# Side-chain swaps in a minibinder against L-dopachrome isomerase

The surface covered by the binder, on L-dopachrome isomerase from Gammaproteobacteria, consisted largely of loops. It joined the target's N-terminal methionine, a nearby proline and tyrosine, and an aromatic-rich C-terminal tail, with a lysine and an arginine supplying positive charge. All structures and binding outcomes here were computed by a model, not measured.

Target sequence: MPYLNITTNQSVTDENALLKAASKTVASASGKPESYVMIRLNHNVAMSFAGSTDPAAILDYRSLGLPADRKAFSDALCTLIEQQIGVSGSRTYISMTDSERQNWGWDHSTF

Starting binder, 65 residues: SREARIAELERELAAAKERFHELYDAYGREVAANGDSPEAQRILRGMDEQLPEMSRLTRAIRRLQ

The two are predicted to dock like this:
């Protein structure tokens, strides 16, 4: 049940292209089926990082299980953001949360 | 009885959840080892079969409550 929430102060011209690229990146990098991936995009959001409103992004990732190689996962997500949004990895934070099955609701129940 | 029927459906739902999680973990291991292999696709089809069953059982329980 991978969920990635992307927030940036940059404008995303082709939202559908970003959503598709992000979904494939998460599936590939997490080793989870793309059919279970949810991507959320918030763009043109007021943000500052290090006291600057220069381009920035934060990614919130939640899943049933996290990738064993979090460094490789961070690299894949930063590459996605650089290529699709143009925000440097040095101005991108990624938070990763491992959820328990009973804390993941779906279709009136839990996993 | 209604209560006995609900209990049976809940047991089936729990079993479907367990099968899903076994396949979910196995898919991750297979992809890590061999990528998008035929085995990974077989495991994914098994997962895709469990989700509709979990949904169907959940709805059946709700209709009896």
């Amino acid at each position: 049940m991978p969920y990635l929430n992307i927030t940036t102060n940059q404008s995303v011209t082709d939202e559908n292209a970003l959503l598709k690229a992000a979904s494939k990146t998460v599936a590939s990098a997490s080793g989870k089926p793309e059919s279970y991936v949810m991507i959320r995009l918030n763009h043109n959001v007021a943000m500052s990082f290090a006291g600057s409103t220069d381009p920035a992004a934060i990614l919130d990732y939640r899943s049933l299980g996290l990738p064993a190689d979090r460094k490789a996962f961070s690299d894949a997500l930063c590459t996605l953001i650089e290529q699709q949004i143009g925000v440097s990895g040095s101005r991108t934070y990624i938070s990763m949360t491992d959820s328990e099955r009973q804390n993941w609701g779906w279709d009136h129940s839990t996993f | 009885s209604r209560e006995a029927r609900i209990a049976e459906l809940e047991r089936e739902l729990a079993a479907a959840k367990e099968r899903f999680h076994e396949l979910y973990d196995a898919y991750g291991r297979e992809v890590a080892a061999n990528g998008d292999s035929p085995e990974a696709q077989r495991i994914l089809r098994g997962m895709d079969e469990q989700l509709p069953e979990m949904s169907r059982l959940t709805r059946a329980i709700r209709r009896l409550q």

Binder helix 1 laid F20, Y24 and Y27 over the region around target M1, K32 and Y36, while binder K17, E18 and H21 faced target R101 and the tail. Helix 2 ran from target P33 and Y36 to the tail, W106 to F111. Each round altered the best design so far, called the parent sequence.

## Round 1: F20->T, Y24->I, S55->Y

When the binder carried F20->T, Y24->I and S55->Y, its predicted affinity fell sharply. Binder F20 and Y24 had both rested against target M1, and binder S55 had hydrogen-bonded to target D107. The variant could not be placed reliably, so the loss of aromatic packing was only a plausible cause.

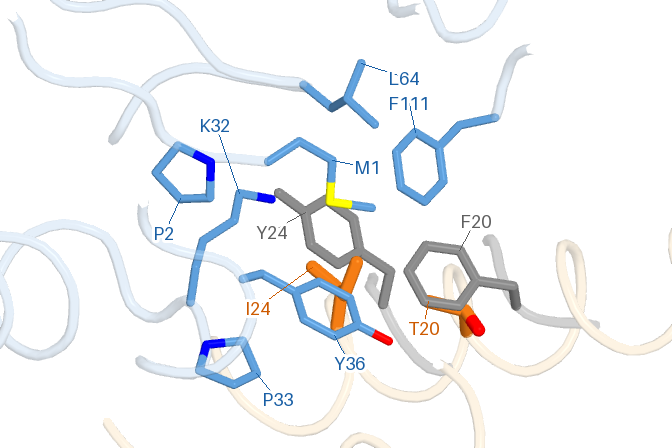
Y24->I and F20->T, with old side chains gray, new ones orange, and target residues including M1, K32 and Y36 blue. The close-ups each come from a single predicted structure, whose polar contacts are dashed; the description keeps to bonds found in a majority of the models.

## Round 2: K17->E, E18->L, R62->E

The binder was altered by K17->E, E18->L and R62->E, and its modelled grip loosened greatly. Position 17 lost its hydrogen bonds to target S109 and T110, position 18 its salt bridge to target R101, and position 62 its contact with target H108. Any of these losses could have contributed.

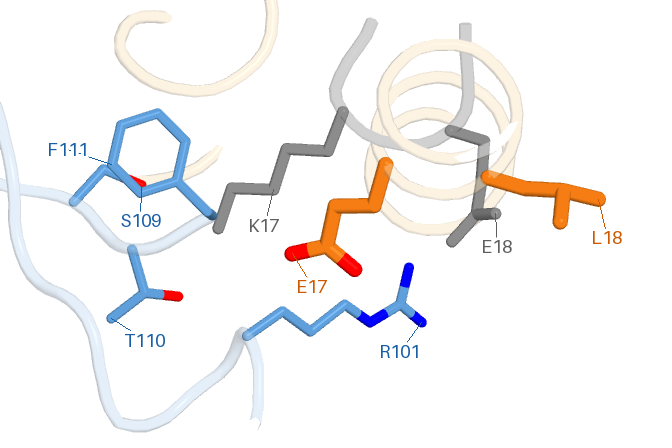
K17->E and E18->L beside target R101, S109, T110 and F111.

## Round 3: H21->F, Y24->E, R62->H

For the H21->F, Y24->E and R62->H variant, predicted binding improved. Binder F21 gave up histidine's hydrogen bonds but stayed against target R101 and F111 and also reached L64. Binder E24 traded contacts with target M1 and L64 for a salt bridge to K32, while binder H62 still met target H108. A nonpolar ring and a complementary charge may both have helped. This became the parent sequence.

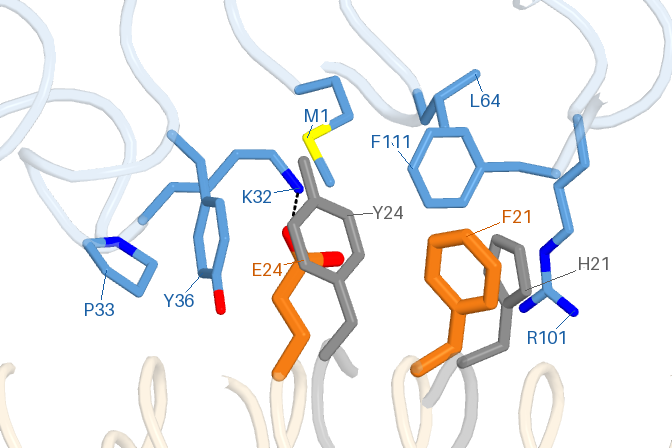
Y24->E and H21->F near target K32, L64, R101 and F111.

## Round 4: F20->Y

Relative to the parent sequence, F20->Y made a poorer predicted binder. Both rings lay against target M1 and Y36, so the contacts did not explain the drop. Perhaps the added hydroxyl was partly buried without a partner.

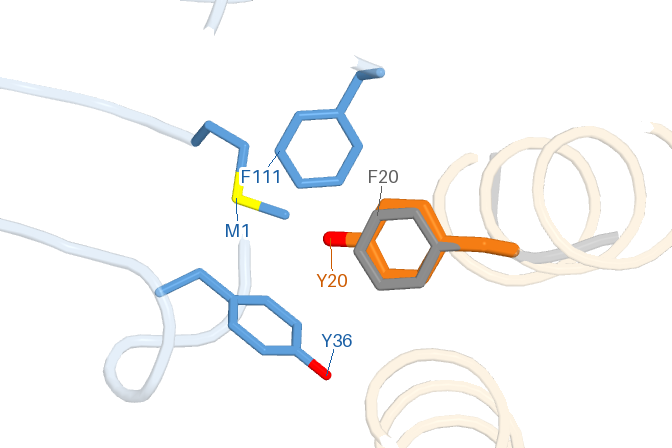
F20->Y beside target M1, Y36 and F111.

## Round 5: F20->I

Under F20->I, computed affinity went down. Isoleucine lost target Y36 and only grazed M1, although binder L51 gained contact with target F111. The shorter, branched side chain apparently could not span the space that phenylalanine had filled.

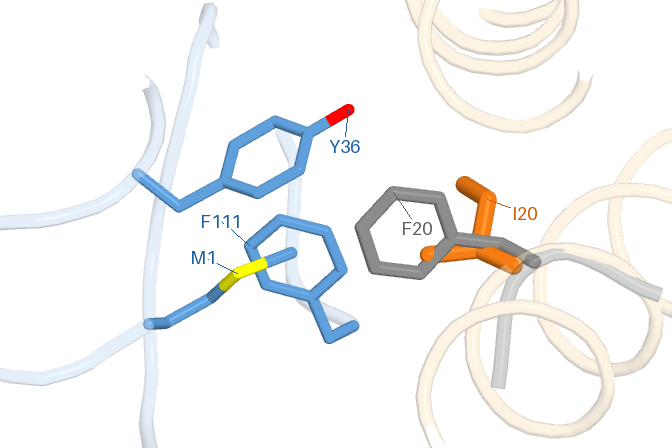
F20->I beside target M1, Y36 and F111.

## Round 6: K17->M, Y27->D, M54->I

With K17->M, Y27->D and M54->I in the binder, expected affinity fell steeply. Binder M17 kept target F111 but lost the hydrogen bond to the T110 backbone. Binder D27 lost target K32 and scarcely reached P33, and binder I54 lost target W106 and F111. Thinner packing from both helices probably outweighed a new hydrogen bond between binder T58 and target S109.

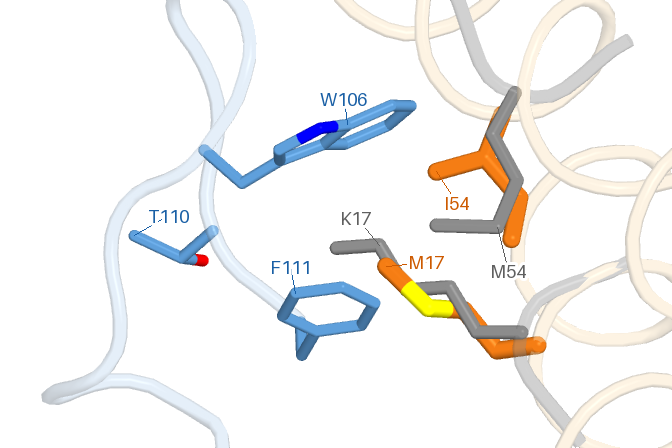
K17->M and M54->I near target W106, T110 and F111.

## Round 7: P52->A

The swap P52->A tightened the binder's predicted grip. Neither residue made lasting contact with the target, so the effect seemed indirect. Proline lacks the backbone NH that a helix uses for hydrogen bonding, and alanine may have let helix 2 settle better. Binder F20 and L51 gained contact with target F111, and binder L44 with target Y36, although binder M54 lost target W106. A52 was carried forward.

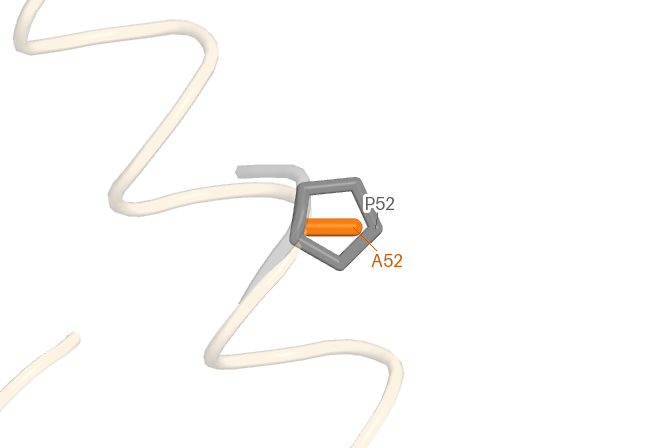
P52->A, with no target residue close enough to be drawn.

## Round 8: S1->G, E3->Q, F21->V

For the S1->G, E3->Q and F21->V variant, modelled binding deteriorated. Binder positions 1 and 3 had no stable target contacts before or after. Binder V21 kept target R101 but lost L64 and F111, and the salt bridge from binder E18 disappeared, making the smaller side chain at 21 the likeliest cause.

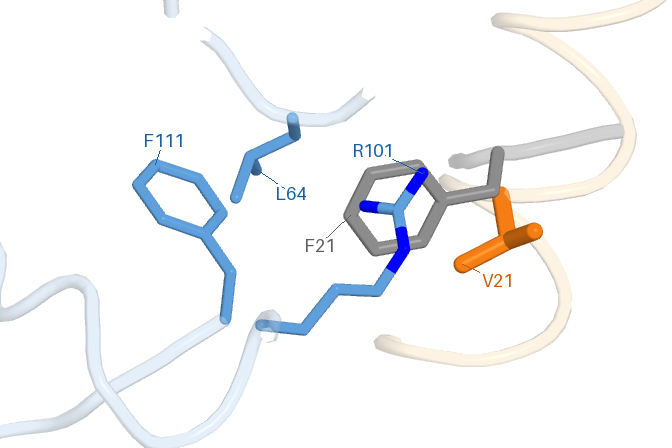
F21->V beside target L64, R101 and F111.

## Round 9: E24->M, M47->L, D48->E

Compared with the parent sequence, E24->M, M47->L and D48->E gave a weaker predicted binder. Binder M24 spread over target M1, K32, P33 and Y36 but could form no salt bridge. Binder L47 lost target P33, and the longer binder E48 lost the hydrogen bond to target Y36. Extra nonpolar contact apparently did not repay these losses.

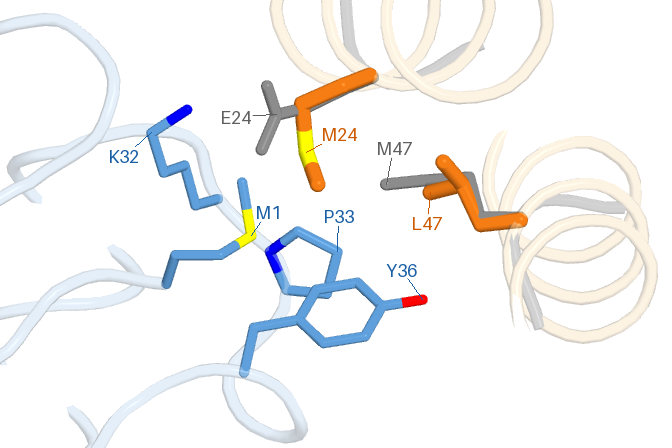
E24->M and M47->L near target M1, K32, P33 and Y36.

## Round 10: L44->H, M54->Y, H62->R

Under L44->H, M54->Y and H62->R, predicted affinity went up. Where binder M54 had met only target F111, tyrosine also lay against target W106, S109 and T110 and hydrogen-bonded to their backbone. Loops often leave backbone groups free for such partners. Binder H44 kept leucine's packing and added a hydrogen bond to target S35, while binder R62 made fuller contact with target H108. Their contributions could not be separated, and all three entered the parent sequence.

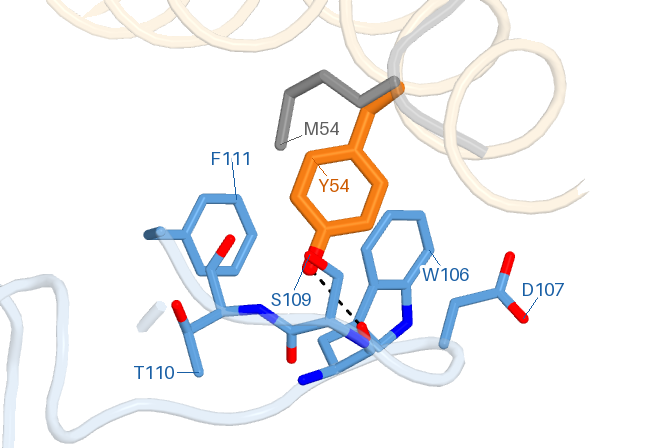
M54->Y beside target W106, D107, S109, T110 and F111.

## Round 11: E18->W, M47->Y, L51->R

Once the binder carried E18->W, M47->Y and L51->R, its computed affinity dropped sharply. Binder E18 had paired with target R101, binder M47 had covered target P33 and Y36, and binder L51 had sat among target M1, Y36, W106 and F111. No dependable arrangement emerged for the variant, though added bulk and a charge in that nonpolar cluster were plausible liabilities.

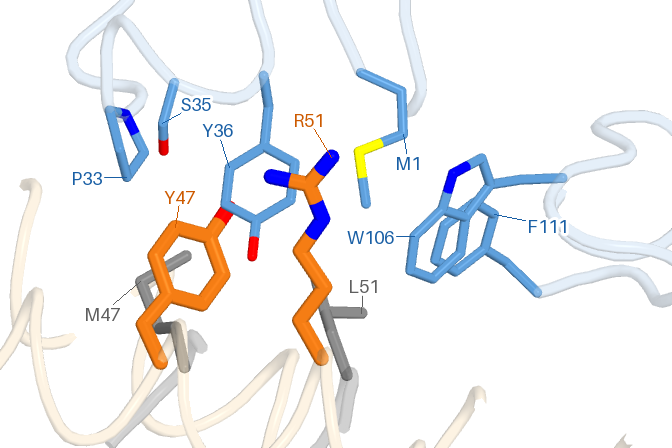
L51->R and M47->Y near target M1, P33, Y36, W106 and F111.

## Round 12: F21->H, E24->Y, Y54->M

The swaps F21->H, E24->Y and Y54->M restored three starting residues, and the predicted grip loosened. Binder H21 hydrogen-bonded to target R101 and F111, and binder Y24 to the target L64 backbone. However, the salt bridge to target K32 vanished, and binder M54 reached only target F111. New hydrogen bonds were thus no guarantee of a better design.

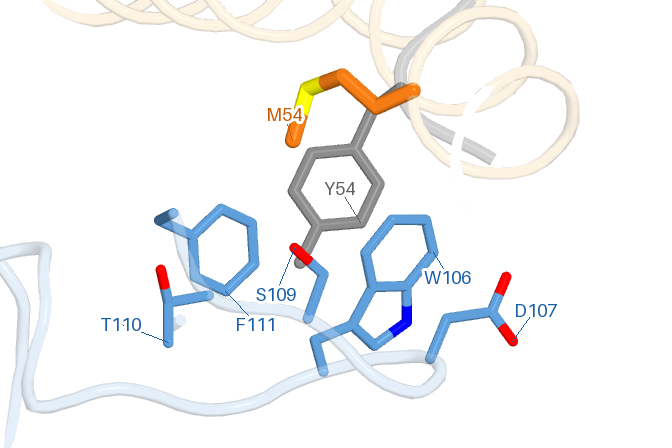
Y54->M beside target W106, S109, T110 and F111.

## Round 13: K17->I, F20->I, Y54->W

For the K17->I, F20->I and Y54->W variant, binding was predicted to deteriorate. Binder W54 preserved the tail packing and hydrogen-bonded to the backbone of target W106 and D107. Binder I17, however, lost the bond to target T110, and binder I20 only brushed target M1. Since F20->I had already hurt on its own, tryptophan was not necessarily at fault.

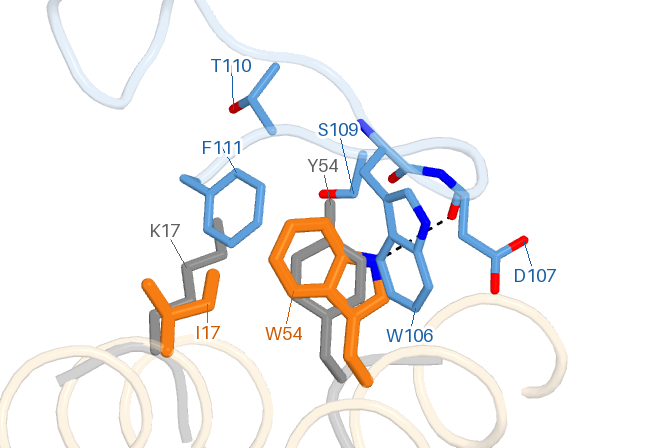
Y54->W and K17->I near target W106, D107, T110 and F111.

## Round 14: K17->V, E24->L, D48->V

Relative to the parent sequence, K17->V, E24->L and D48->V made a far poorer predicted binder. These nonpolar replacements removed, respectively, the hydrogen bond to target T110, the salt bridge to target K32 and the hydrogen bonds to target Y36. Binder L51 also lost target M1 and F111, suggesting that the polar contacts had helped position the nonpolar ones.

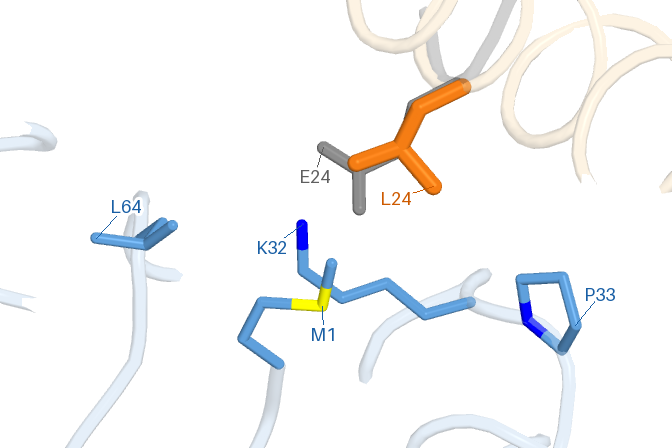
E24->L beside target M1, K32, P33 and L64.

## Round 15: F21->M, Y27->I, M47->W

Under F21->M, Y27->I and M47->W, modelled affinity went far down. Binder F21 had contacted target L64, R101 and F111, while binder Y27 and M47 had shared target P33. Removing two rings and adding a bulky one elsewhere may have spoiled the fit, but the variant's placement was too uncertain to tell.

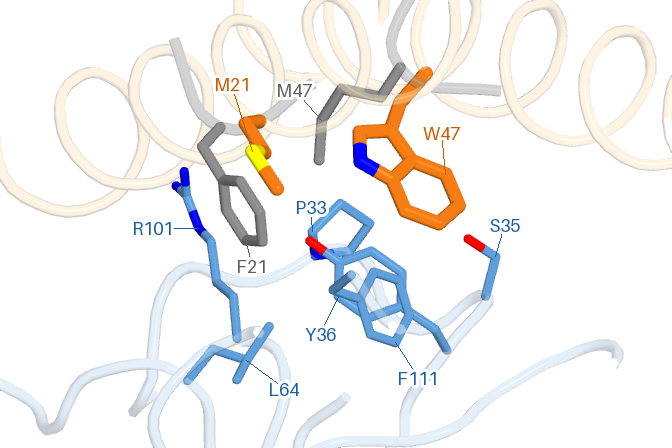
F21->M and M47->W near target P33, Y36, L64, R101 and F111.

## Round 16: F20->R, D48->L, T58->S

When the binder bore F20->R, D48->L and T58->S, its expected affinity fell heavily. The swaps put a charge where a ring had met target M1 and Y36, removed an acid that had hydrogen-bonded to target Y36, and trimmed a side chain beside target H108 and S109. The first two seemed harsher, but no trustworthy complex was available to check this.

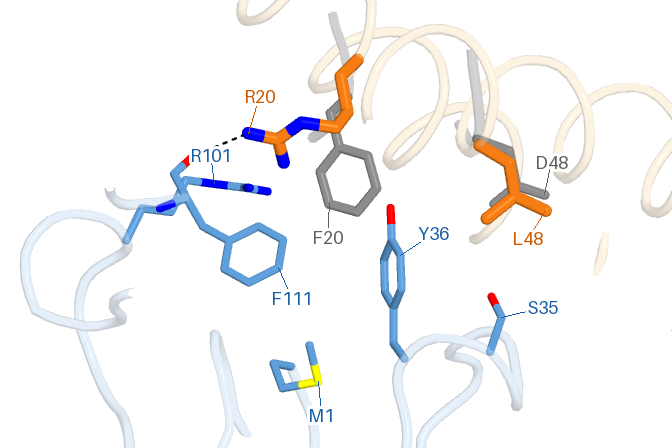
F20->R and D48->L near target M1, S35, Y36 and F111.

## Round 17: Y54->S, R59->V, R62->H

The binder was changed by Y54->S, R59->V and R62->H, and its computed grip slackened greatly. None of the new residues held a lasting target contact. Binder R59 had only skimmed target D107, and an earlier parent sequence had tolerated H62, so losing the ring at 54 was probably the main cost.

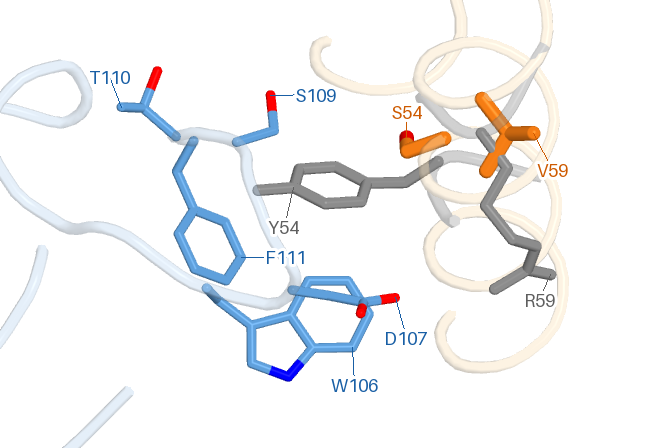
Y54->S and R59->V near target W106, D107, S109 and F111.

## Round 18: E24->D, Y54->F, T58->V

For the E24->D, Y54->F and T58->V variant, predicted binding persisted about unchanged. Binder D24 kept the salt bridge to target K32, binder V58 still met target H108 and S109, and binder F54 retained the tail packing without tyrosine's hydrogen bonds. Unless the swaps offset one another, the ring mattered more than its hydroxyl. The parent sequence was retained.

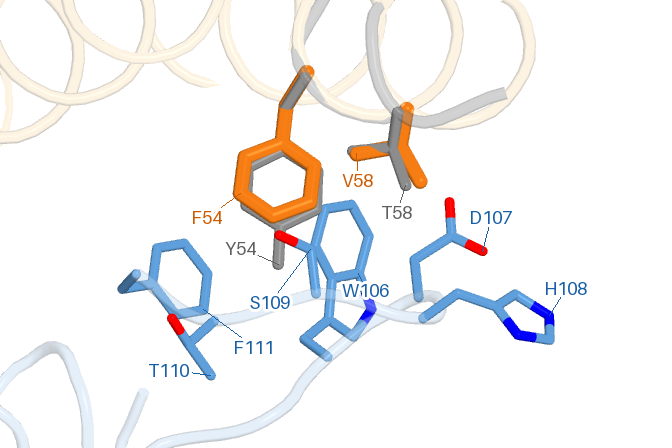
Y54->F and T58->V near target W106, H108, S109 and F111.

## Round 19: E24->Y, S55->P, T58->K

Against the parent sequence, E24->Y, S55->P and T58->K made a much weaker predicted binder. Binder Y24 reached target M1 and L64 but forfeited the salt bridge to K32. Binder P55 lost the hydrogen bond to target D107, and binder K58 lost target H108. Proline may also have distorted helix 2, since binder H44, D48 and L51 all shed contacts.

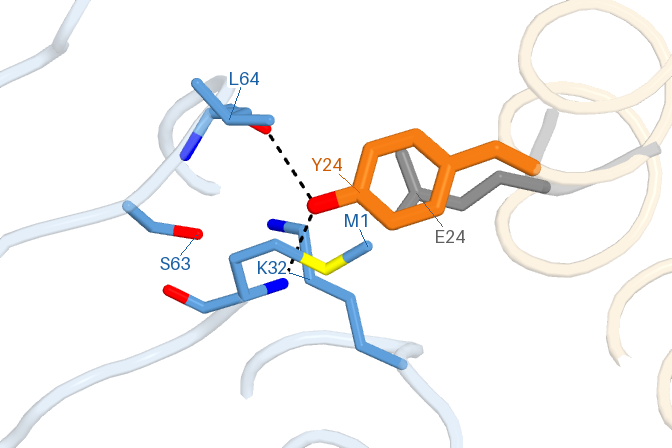
E24->Y beside target M1, K32, S63 and L64.

## The final design

The best design came from round 10 and was predicted to bind far better than the start, with a confidently modelled interface. It carried H21->F, Y24->E, L44->H, P52->A and M54->Y, position 62 having returned to arginine.

Final sequence: SREARIAELERELAAAKERFFELEDAYGREVAANGDSPEAQRIHRGMDEQLAEYSRLTRAIRRLQ

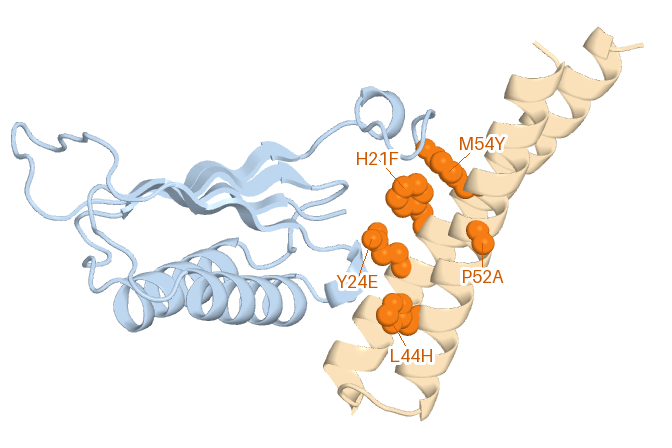
The whole final complex, with the target pale blue, the binder pale orange, and side chains that differ from the start as orange spheres.

## What this target wanted from a binder

The predictions favored aromatic and nonpolar packing: phenylalanine at binder 20 against target M1 and Y36, phenylalanine at 21 against target L64, R101 and F111, and tyrosine or phenylalanine at 54 along the target's tail. Binder Y27, M47 and L51 completed this surface.

They also favored well-matched polar partners, notably an acid at binder 24 for target K32, lysine at 17 for the target T110 backbone, and aspartate at 48 for target Y36. Binder E18, H44 and S55 supplied partners for target R101, S35 and D107, respectively.

The predictions argued against proline within helix 2, shrinking the interface rings, placing charges at binder 20 or 51, and trading polar partners for nonpolar side chains. Only positions 20 and 52 were tested alone, so the other preferences remained inferences from grouped swaps.